# Designing a nanobody against an EAL domain-containing protein

The target is an EAL domain-containing protein from Roseobacteraceae, possibly a single domain of it.

Target sequence: MEGYELLHENSYDYCLCNTLRVEVSQAEEALGAILYAISRNPSGFKVVVEPNIYLAKISERPQEGLPLFRIFFRLHEEKKRVDLLYVDHG

Starting nanobody, numbered sequentially along its chain: EVQLVESGGGLVQTGGSLRLSCTASGSISRFLIIGWYRQVPGTQYELVAGIFIDDSTTYEDSVKGRFTISRDNAKNTLYLQMNSLKPEDTGMYYCAGKLITEGESSWGQGTQVTVSS

Folding the sequences together gives this model.
């Protein structure tokens, strides 16, 4: 099964470079998992602005040293596409 | 398209206070995040304080406890109350945000804050 295409808006890329500033390997692992989950079932996350703005949060994983993250995204169901809008340490 | 206009900057002595205002030409509730960024000469833009669409807030560590962000949706105005100002708070302060509309962000023209010793 093909998932949704994830596109980055400039605001999201700004957050990666300027807000997170984390050592990449641990952040990439945590972000990779949530991004994969978003790509497989984006409509399963919480709608924060109807009809198509969603919030995904990763649970705190203290034994892995990973901070809580949050990602805002827009879902384009007809295009099978997700636009990533913003990320930070929630 | 939403335009943002800042005001309230100026010159103030160390320990003083300023209140910045940012008025939007459209509904401020259309921002996924709206906040205040500052640029100190020789540095990149840094988010000082922000309000998310779900009303949660975030602050840069160096301003926590001294600055308070708030908004008035009826007036389409965002505020930054800046207390206990320090010379290192000097910079150009921009009201800016990411709209929920595809590809849209908005930046104001900035207001200068100068904190003298």

Every structure and every effect on binding described here is computed, and none has been measured.

## Step 1: Leu32 to Met

Changing the binder's Leu32 to Met is predicted to be damaging. In CDR1, the leucine rests against target Phe72 and Leu85, both on strands. With methionine, the binder has no reliable placement. Both side chains are hydrophobic, so the site may prefer a compact, branched shape to a long, flexible one. The starting design remains the current lead.

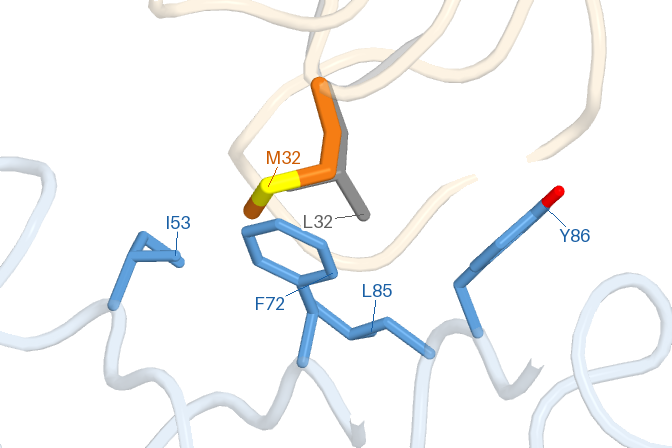
Leu32 to Met, overlaid on the earlier pose near target Ile53, Phe72, Leu85 and Tyr86, with the old side chain gray, the new one orange and target residues blue. The close-ups each come from a single predicted structure, whose polar contacts are dashed; the text follows the consensus of the predictions, so the two can differ.

## Step 2: Ile53 to Lys

With Lys replacing the binder's Ile53, in CDR2, computed binding goes down. The isoleucine touches target Val49, a nonpolar pairing, whereas the lysine variant cannot be positioned with confidence. A charged group probably gains too little beside valine to pay for shedding its water. Ile53 stays.

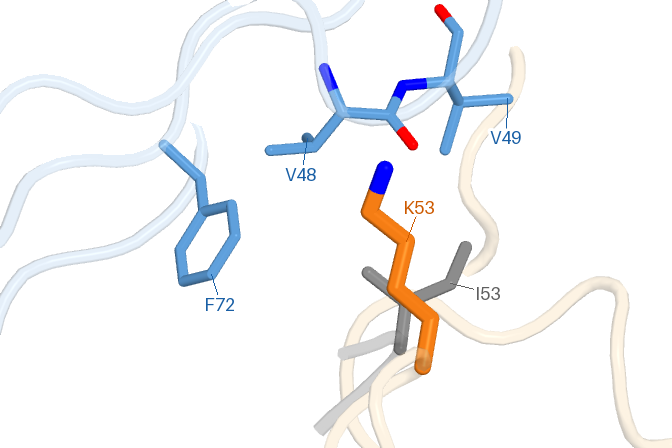
Ile53 to Lys, overlaid on the earlier pose near target Val48, Val49 and Phe72.

## Step 3: Ile33 to Ala

Changing the binder's Ile33 to Ala gives a poorer predicted binder. This CDR1 isoleucine lies against target Tyr86, and with alanine the docking becomes uncertain. A methyl group likely offers the aromatic ring too little nonpolar surface. The change is dropped.

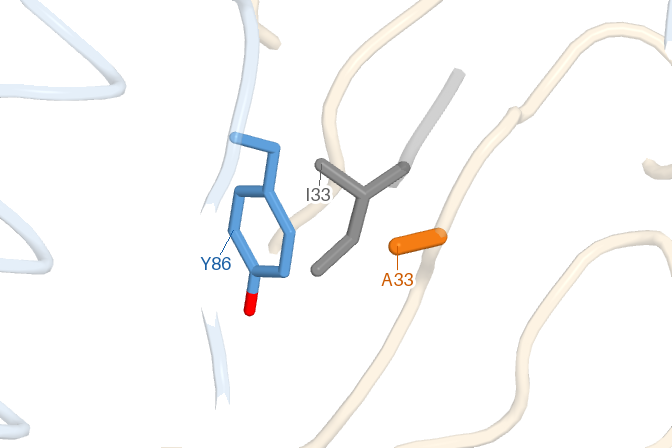
Ile33 to Ala, with target Tyr86.

## Step 4: Leu32 to Tyr

The variant with binder Leu32 changed to Tyr ranks lower. Leucine's contacts with target Phe72 and Leu85 give way to an unresolved arrangement. An aromatic ring might seem a natural partner for phenylalanine, but this result and the methionine together suggest that the site is selective about shape. Leu32 is retained.

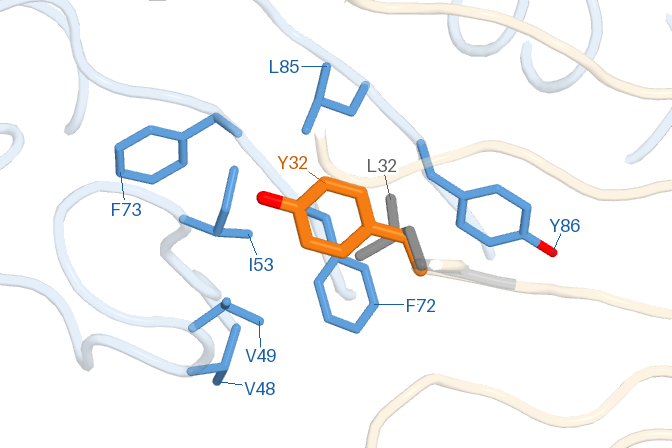
Leu32 to Tyr, overlaid on the earlier pose among target residues including Val49, Ile53, Phe72 and Leu85.

## Step 5: Ser105 to Leu

Changing Ser105 to Leu, in the binder's CDR3, is predicted to be advantageous. Serine makes no consistent contact, while leucine reaches the target's helical residues Ser11, Tyr14 and Cys15, plausibly burying surface that serine leaves uncovered.

The binder also moves. Its Gln44 now touches and hydrogen-bonds to target Arg21, and its Lys98 bonds to Ser11. Binder Tyr45, Phe52 and Ser56 lose their links to target Tyr14, Tyr86 and Arg70, respectively, so the gain may involve the whole rearrangement. This variant becomes the current lead.

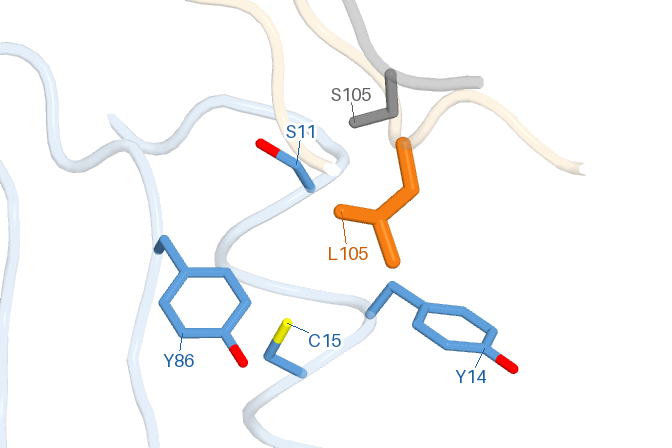
Ser105 to Leu, with the old binder overlaid on the new pose beside target Ser11, Tyr14, Cys15 and Tyr86.

## Step 6: Gly103 to Tyr and Leu105 to Asp

Together, the CDR3 changes Gly103 to Tyr and Leu105 to Asp send computed binding sharply down. In the current lead, Gly103 hydrogen-bonds through its backbone to target Asn10 and Ser11, and Leu105 covers the helix. The variant has no dependable pose. Tyrosine could crowd the close backbone approach, and aspartate replaces nonpolar surface with charge, but their effects cannot be separated. Neither is kept.

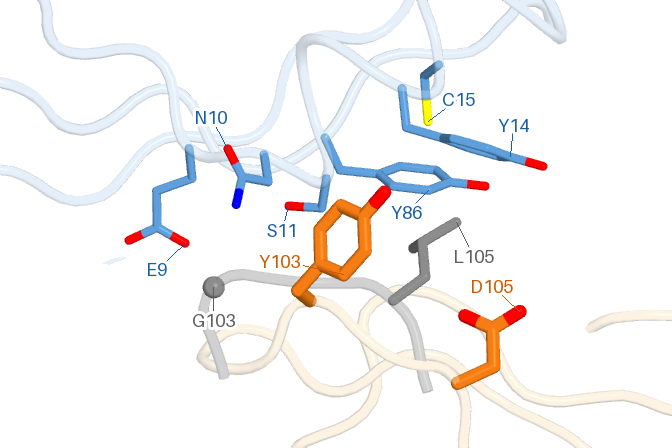
Gly103 to Tyr and Leu105 to Asp, near target Glu9, Asn10, Ser11, Tyr14, Cys15 and Tyr86.

## Step 7: Gly103 to Pro and Leu105 to Glu

A binder combining Gly103 to Pro with Leu105 to Glu is predicted to bind far worse. Again no convincing complex emerges to preserve the contacts around target Asn10, Ser11, Tyr14 and Cys15. Proline restricts the backbone and glutamate adds charge, and this step alone cannot assign the blame. The current lead stands.

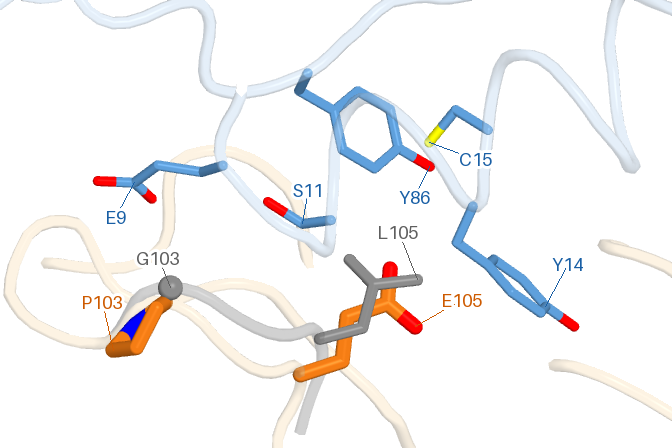
Gly103 to Pro and Leu105 to Glu, near target Glu9, Ser11, Tyr14, Cys15 and Tyr86.

## Step 8: Leu105 to Val

On its own, binder Leu105 to Val is predicted to be very damaging. Valine only grazes target Ser11 and no longer reaches Tyr14 or Cys15. Binder Phe52 regains target Tyr86, but Gln44 loses target Arg21 and Ile100 loses target Val49. Valine is nonpolar but a carbon shorter than leucine, so reach appears to matter. Leucine stays.

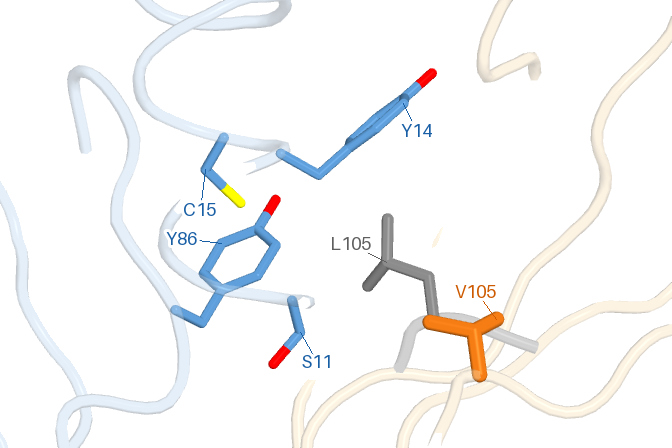
Leu105 to Val, with target Ser11, Tyr14, Cys15 and Tyr86.

## Step 9: Leu105 to Lys

The binder ranks lower when Leu105 changes to Lys. Lysine forms a salt bridge with target Asp13 in place of leucine's helix contacts, and the pose moves. Binder Phe52 and Ile53 gain target Tyr86 and Phe72, while Gln44 loses Arg21 and Gly103 loses its backbone bond to Asn10. The charge pair seems a poor substitute for leucine's fit and is not adopted.

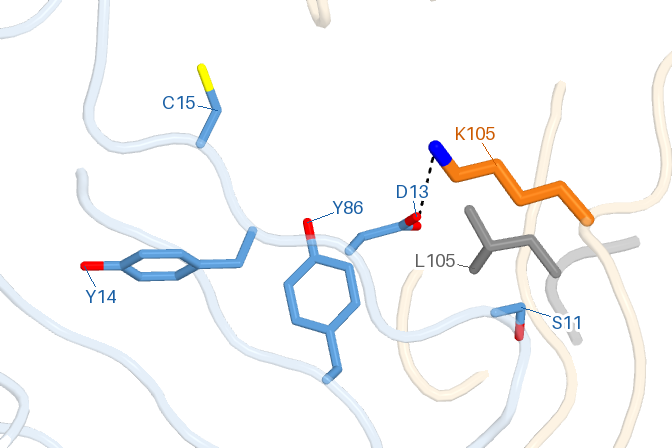
Leu105 to Lys, with target Ser11, Asp13, Tyr14, Cys15 and Tyr86.

## Step 10: Ile33 to Glu

Binder Ile33 to Glu yields a much poorer predicted binder. The isoleucine still sits against target Tyr86, while the glutamate variant finds no trustworthy placement. As with alanine, the likely cost is lost nonpolar contact, perhaps compounded by a negative charge near target Asp88. Ile33 remains.

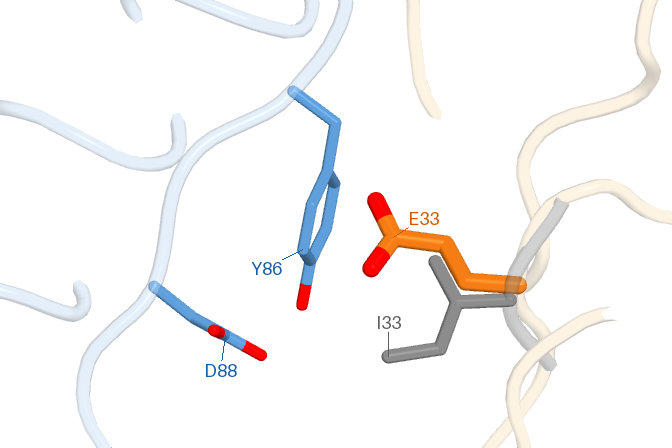
Ile33 to Glu, overlaid on the earlier pose near target Tyr86 and Asp88.

## Step 11: Leu32 to Arg

Computed binding goes down steeply when binder Leu32 becomes Arg. In the current lead, leucine nestles against the target's Ile53 and Phe72. Arginine leaves the binding mode unsettled, probably because it is both long and charged in a nonpolar setting. The change is discarded, like methionine and tyrosine before it.

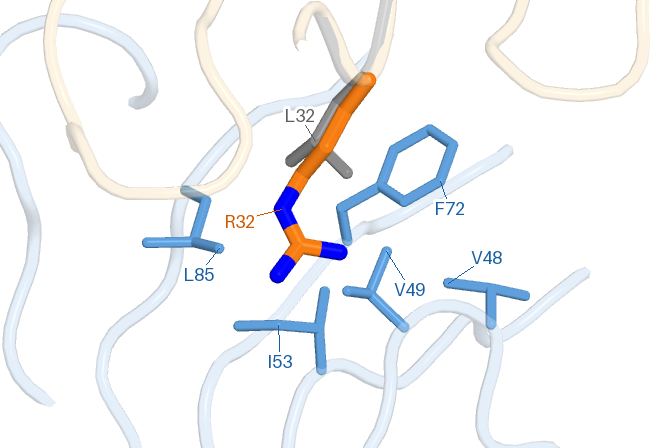
Leu32 to Arg, overlaid on the earlier pose near target Val48, Val49, Ile53, Phe72 and Leu85.

## Step 12: Thr58 to Val

Thr58 to Val, in the binder's CDR2, is predicted to be tolerated, ranking about level with the current lead. Threonine brushes target Arg70 and Gly90, and the similarly sized valine settles against Gly90. Target Arg21 trades its contacts with binder Gln44 for a salt bridge with binder Glu60. These exchanges may simply cancel, and Thr58 is kept.

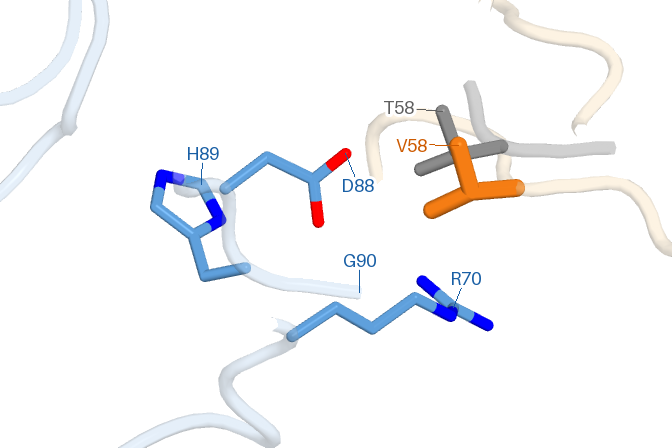
Thr58 to Val, with target Arg70, Asp88, His89 and Gly90.

## Step 13: Arg30 to Asn and Ile100 to Leu

With Arg30 to Asn in CDR1 and Ile100 to Leu in CDR3, the nanobody is predicted to bind better. Neither residue at position 30 holds a lasting contact. Leu100 keeps isoleucine's contact with target Ile53 and its backbone hydrogen bond to Arg74, but loses Val49. Target Arg21 gains a salt bridge with binder Glu46 and loses its hydrogen bond to Gln44.

The contacts do not clearly explain the gain, and neither change can be credited alone. Both enter the current lead.

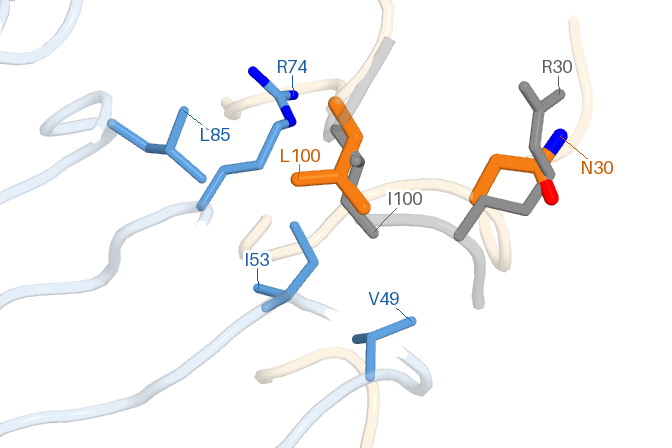
Ile100 to Leu and Arg30 to Asn, with target Val49, Ile53, Arg74 and Leu85.

## Step 14: Gly103 to Tyr and Leu105 to Val

Pairing Gly103 to Tyr with Leu105 to Val makes the binder rank far lower. In the current lead, Gly103 bonds to target Asn10 and Ser11, while Leu105 touches Ser11, Tyr14 and Tyr86. The variant's position is poorly defined. Valine alone was very costly in step 8 and could account for much of this, leaving tyrosine's share unknown. Both are set aside.

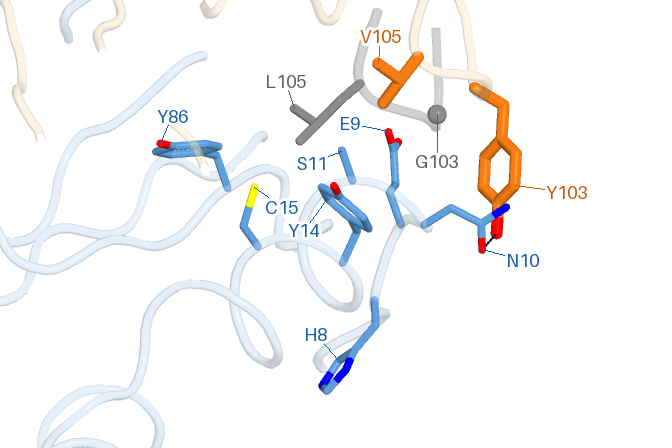
Gly103 to Tyr and Leu105 to Val, near target residues including Asn10, Ser11, Tyr14 and Tyr86.

## Step 15: Phe52 to Ile and Gly103 to Pro

Computed binding goes up with Phe52 to Ile in CDR2 and Gly103 to Pro in CDR3. Ile52 preserves phenylalanine's contacts with target Arg70 and Phe72, so a ring appears unnecessary. Pro103 keeps the backbone bonding to Ser11, though not to Asn10 in this model. Binder Leu32 and Lys98 gain contact with target Ile53 and Tyr86, and binder Asp54 forms a salt bridge with target Lys46.

Proline may steady the loop, but the credit belongs to the pair, which joins the current lead. In hindsight, glutamate looks the likelier problem in step 7.

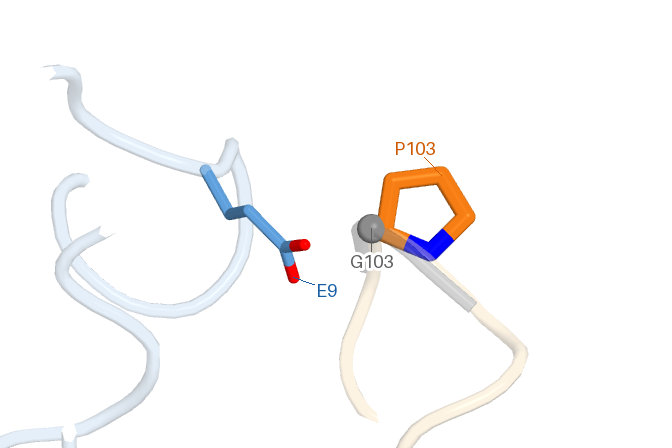
Gly103 to Pro, with target Glu9.

## Step 16: Glu104 to Tyr

Changing Glu104 to Tyr, in CDR3, produces a better predicted binder. Glutamate touches and hydrogen-bonds to target Asn10, while tyrosine keeps only the touch. Binder Thr58 leaves target Arg70 and bonds to the backbone of Gly90, and the Asp54 salt bridge disappears. A broad, neutral ring may suit the helix surface better than a carboxylate, although the contacts do not settle this. Tyr104 is carried into the current lead.

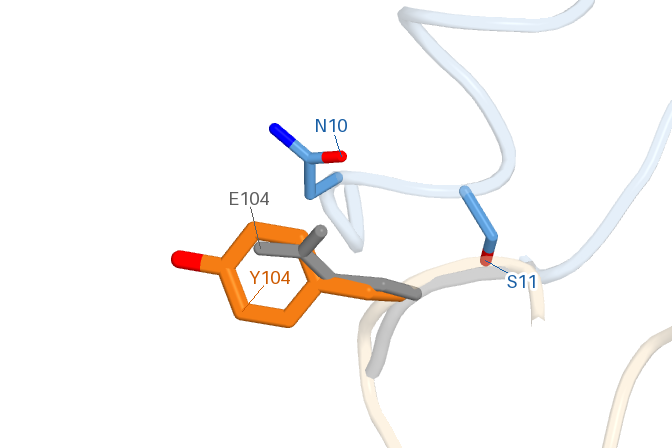
Glu104 to Tyr, with target Asn10 and Ser11.

## Step 17: Leu105 to Trp

Binder Leu105 to Trp is predicted to be severely damaging. Tryptophan retains leucine's contacts with target Ser11, Tyr14, Cys15 and Tyr86, and adds a hydrogen bond to the Ser11 backbone. However, framework Tyr37 loses target Thr19 and Tyr86, and framework Gln44 loses its bond to Cys17. Binder Leu32 and Pro103 gain target Leu85 and Glu9, but Lys98 nears the like-charged target Arg74.

The large ring probably pushes neighboring parts of the interface out of place. Leu105 stays.

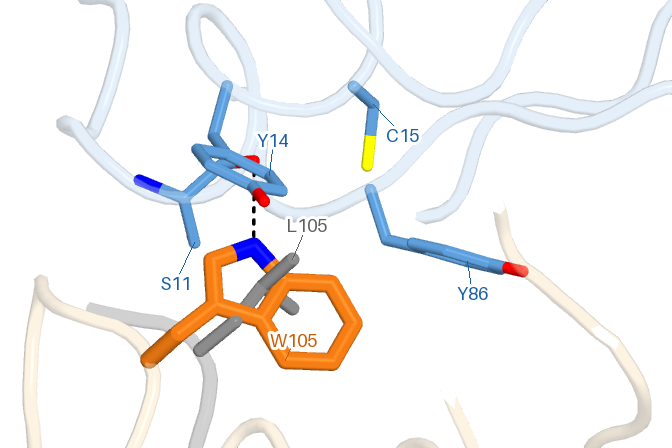
Leu105 to Trp, with target Ser11, Tyr14, Cys15 and Tyr86.

## Step 18: Leu100 to Phe

With Leu100 changed to Phe, the nanobody is predicted to bind worse. Phenylalanine keeps the contact with target Ile53 and the backbone bond to Arg74, and adds Val49, while binder Lys98 gains Tyr86. These contacts do not explain the decline, though the rigid ring may fit awkwardly. The current lead keeps Leu100.

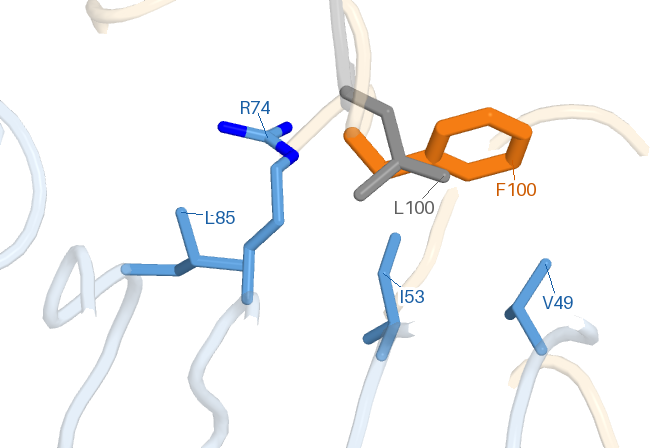
Leu100 to Phe, with target Val49, Ile53, Arg74 and Leu85.

## What this target wants from a binder

The best design is the one from step 16, which ranks far above the start and has a confidently predicted interface. It carries Asn30, Ile52, Leu100, Pro103, Tyr104 and Leu105.

Final sequence: EVQLVESGGGLVQTGGSLRLSCTASGSISNFLIIGWYRQVPGTQYELVAGIIIDDSTTYEDSVKGRFTISRDNAKNTLYLQMNSLKPEDTGMYYCAGKLLTEPYLSWGQGTQVTVSS

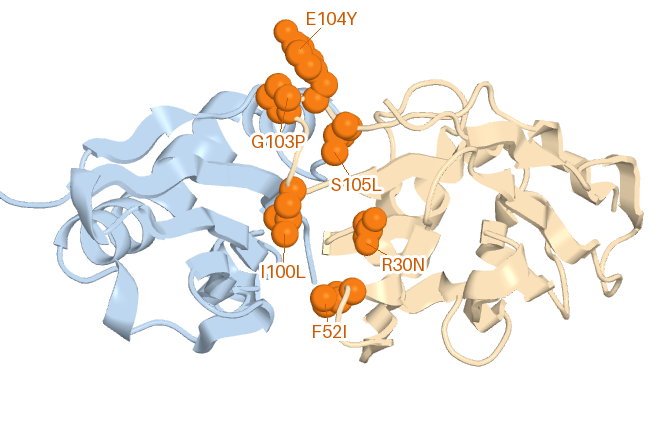
The final complex, with the target pale blue, the binder pale orange and side chains that differ from the start as orange spheres.

On the target's strands, the predictions favor branched, nonpolar side chains. Binder Leu32 meets Phe72, Ile33 meets Tyr86, Ile52 meets Arg70 and Phe72, Ile53 meets Val49, and Leu100 meets the target's Ile53 while bonding through its backbone to Arg74.

At the helix, they favor leucine at binder position 105, against target Ser11, Tyr14, Cys15 and nearby Tyr86, and tyrosine over glutamate at 104, against Asn10. Proline at 103 supports backbone bonding to Asn10 and Ser11 in the final model, although its benefit is never isolated.

That model also has binder Lys98 forming a salt bridge with target Glu9, and framework residues Tyr37, Gln44, Tyr45, Leu47 and Trp107 extending the interface. These positions are not varied, so their preferences are unknown.

The predictions argue against charge at binder positions 32, 33, 53 and 105, against shortening 33 or 105, and against Met or Tyr at 32, Phe at 100 or Trp at 105. Overall, they favor nonpolar side chains of well-matched size and shape, and an added local contact can cost more elsewhere than it brings.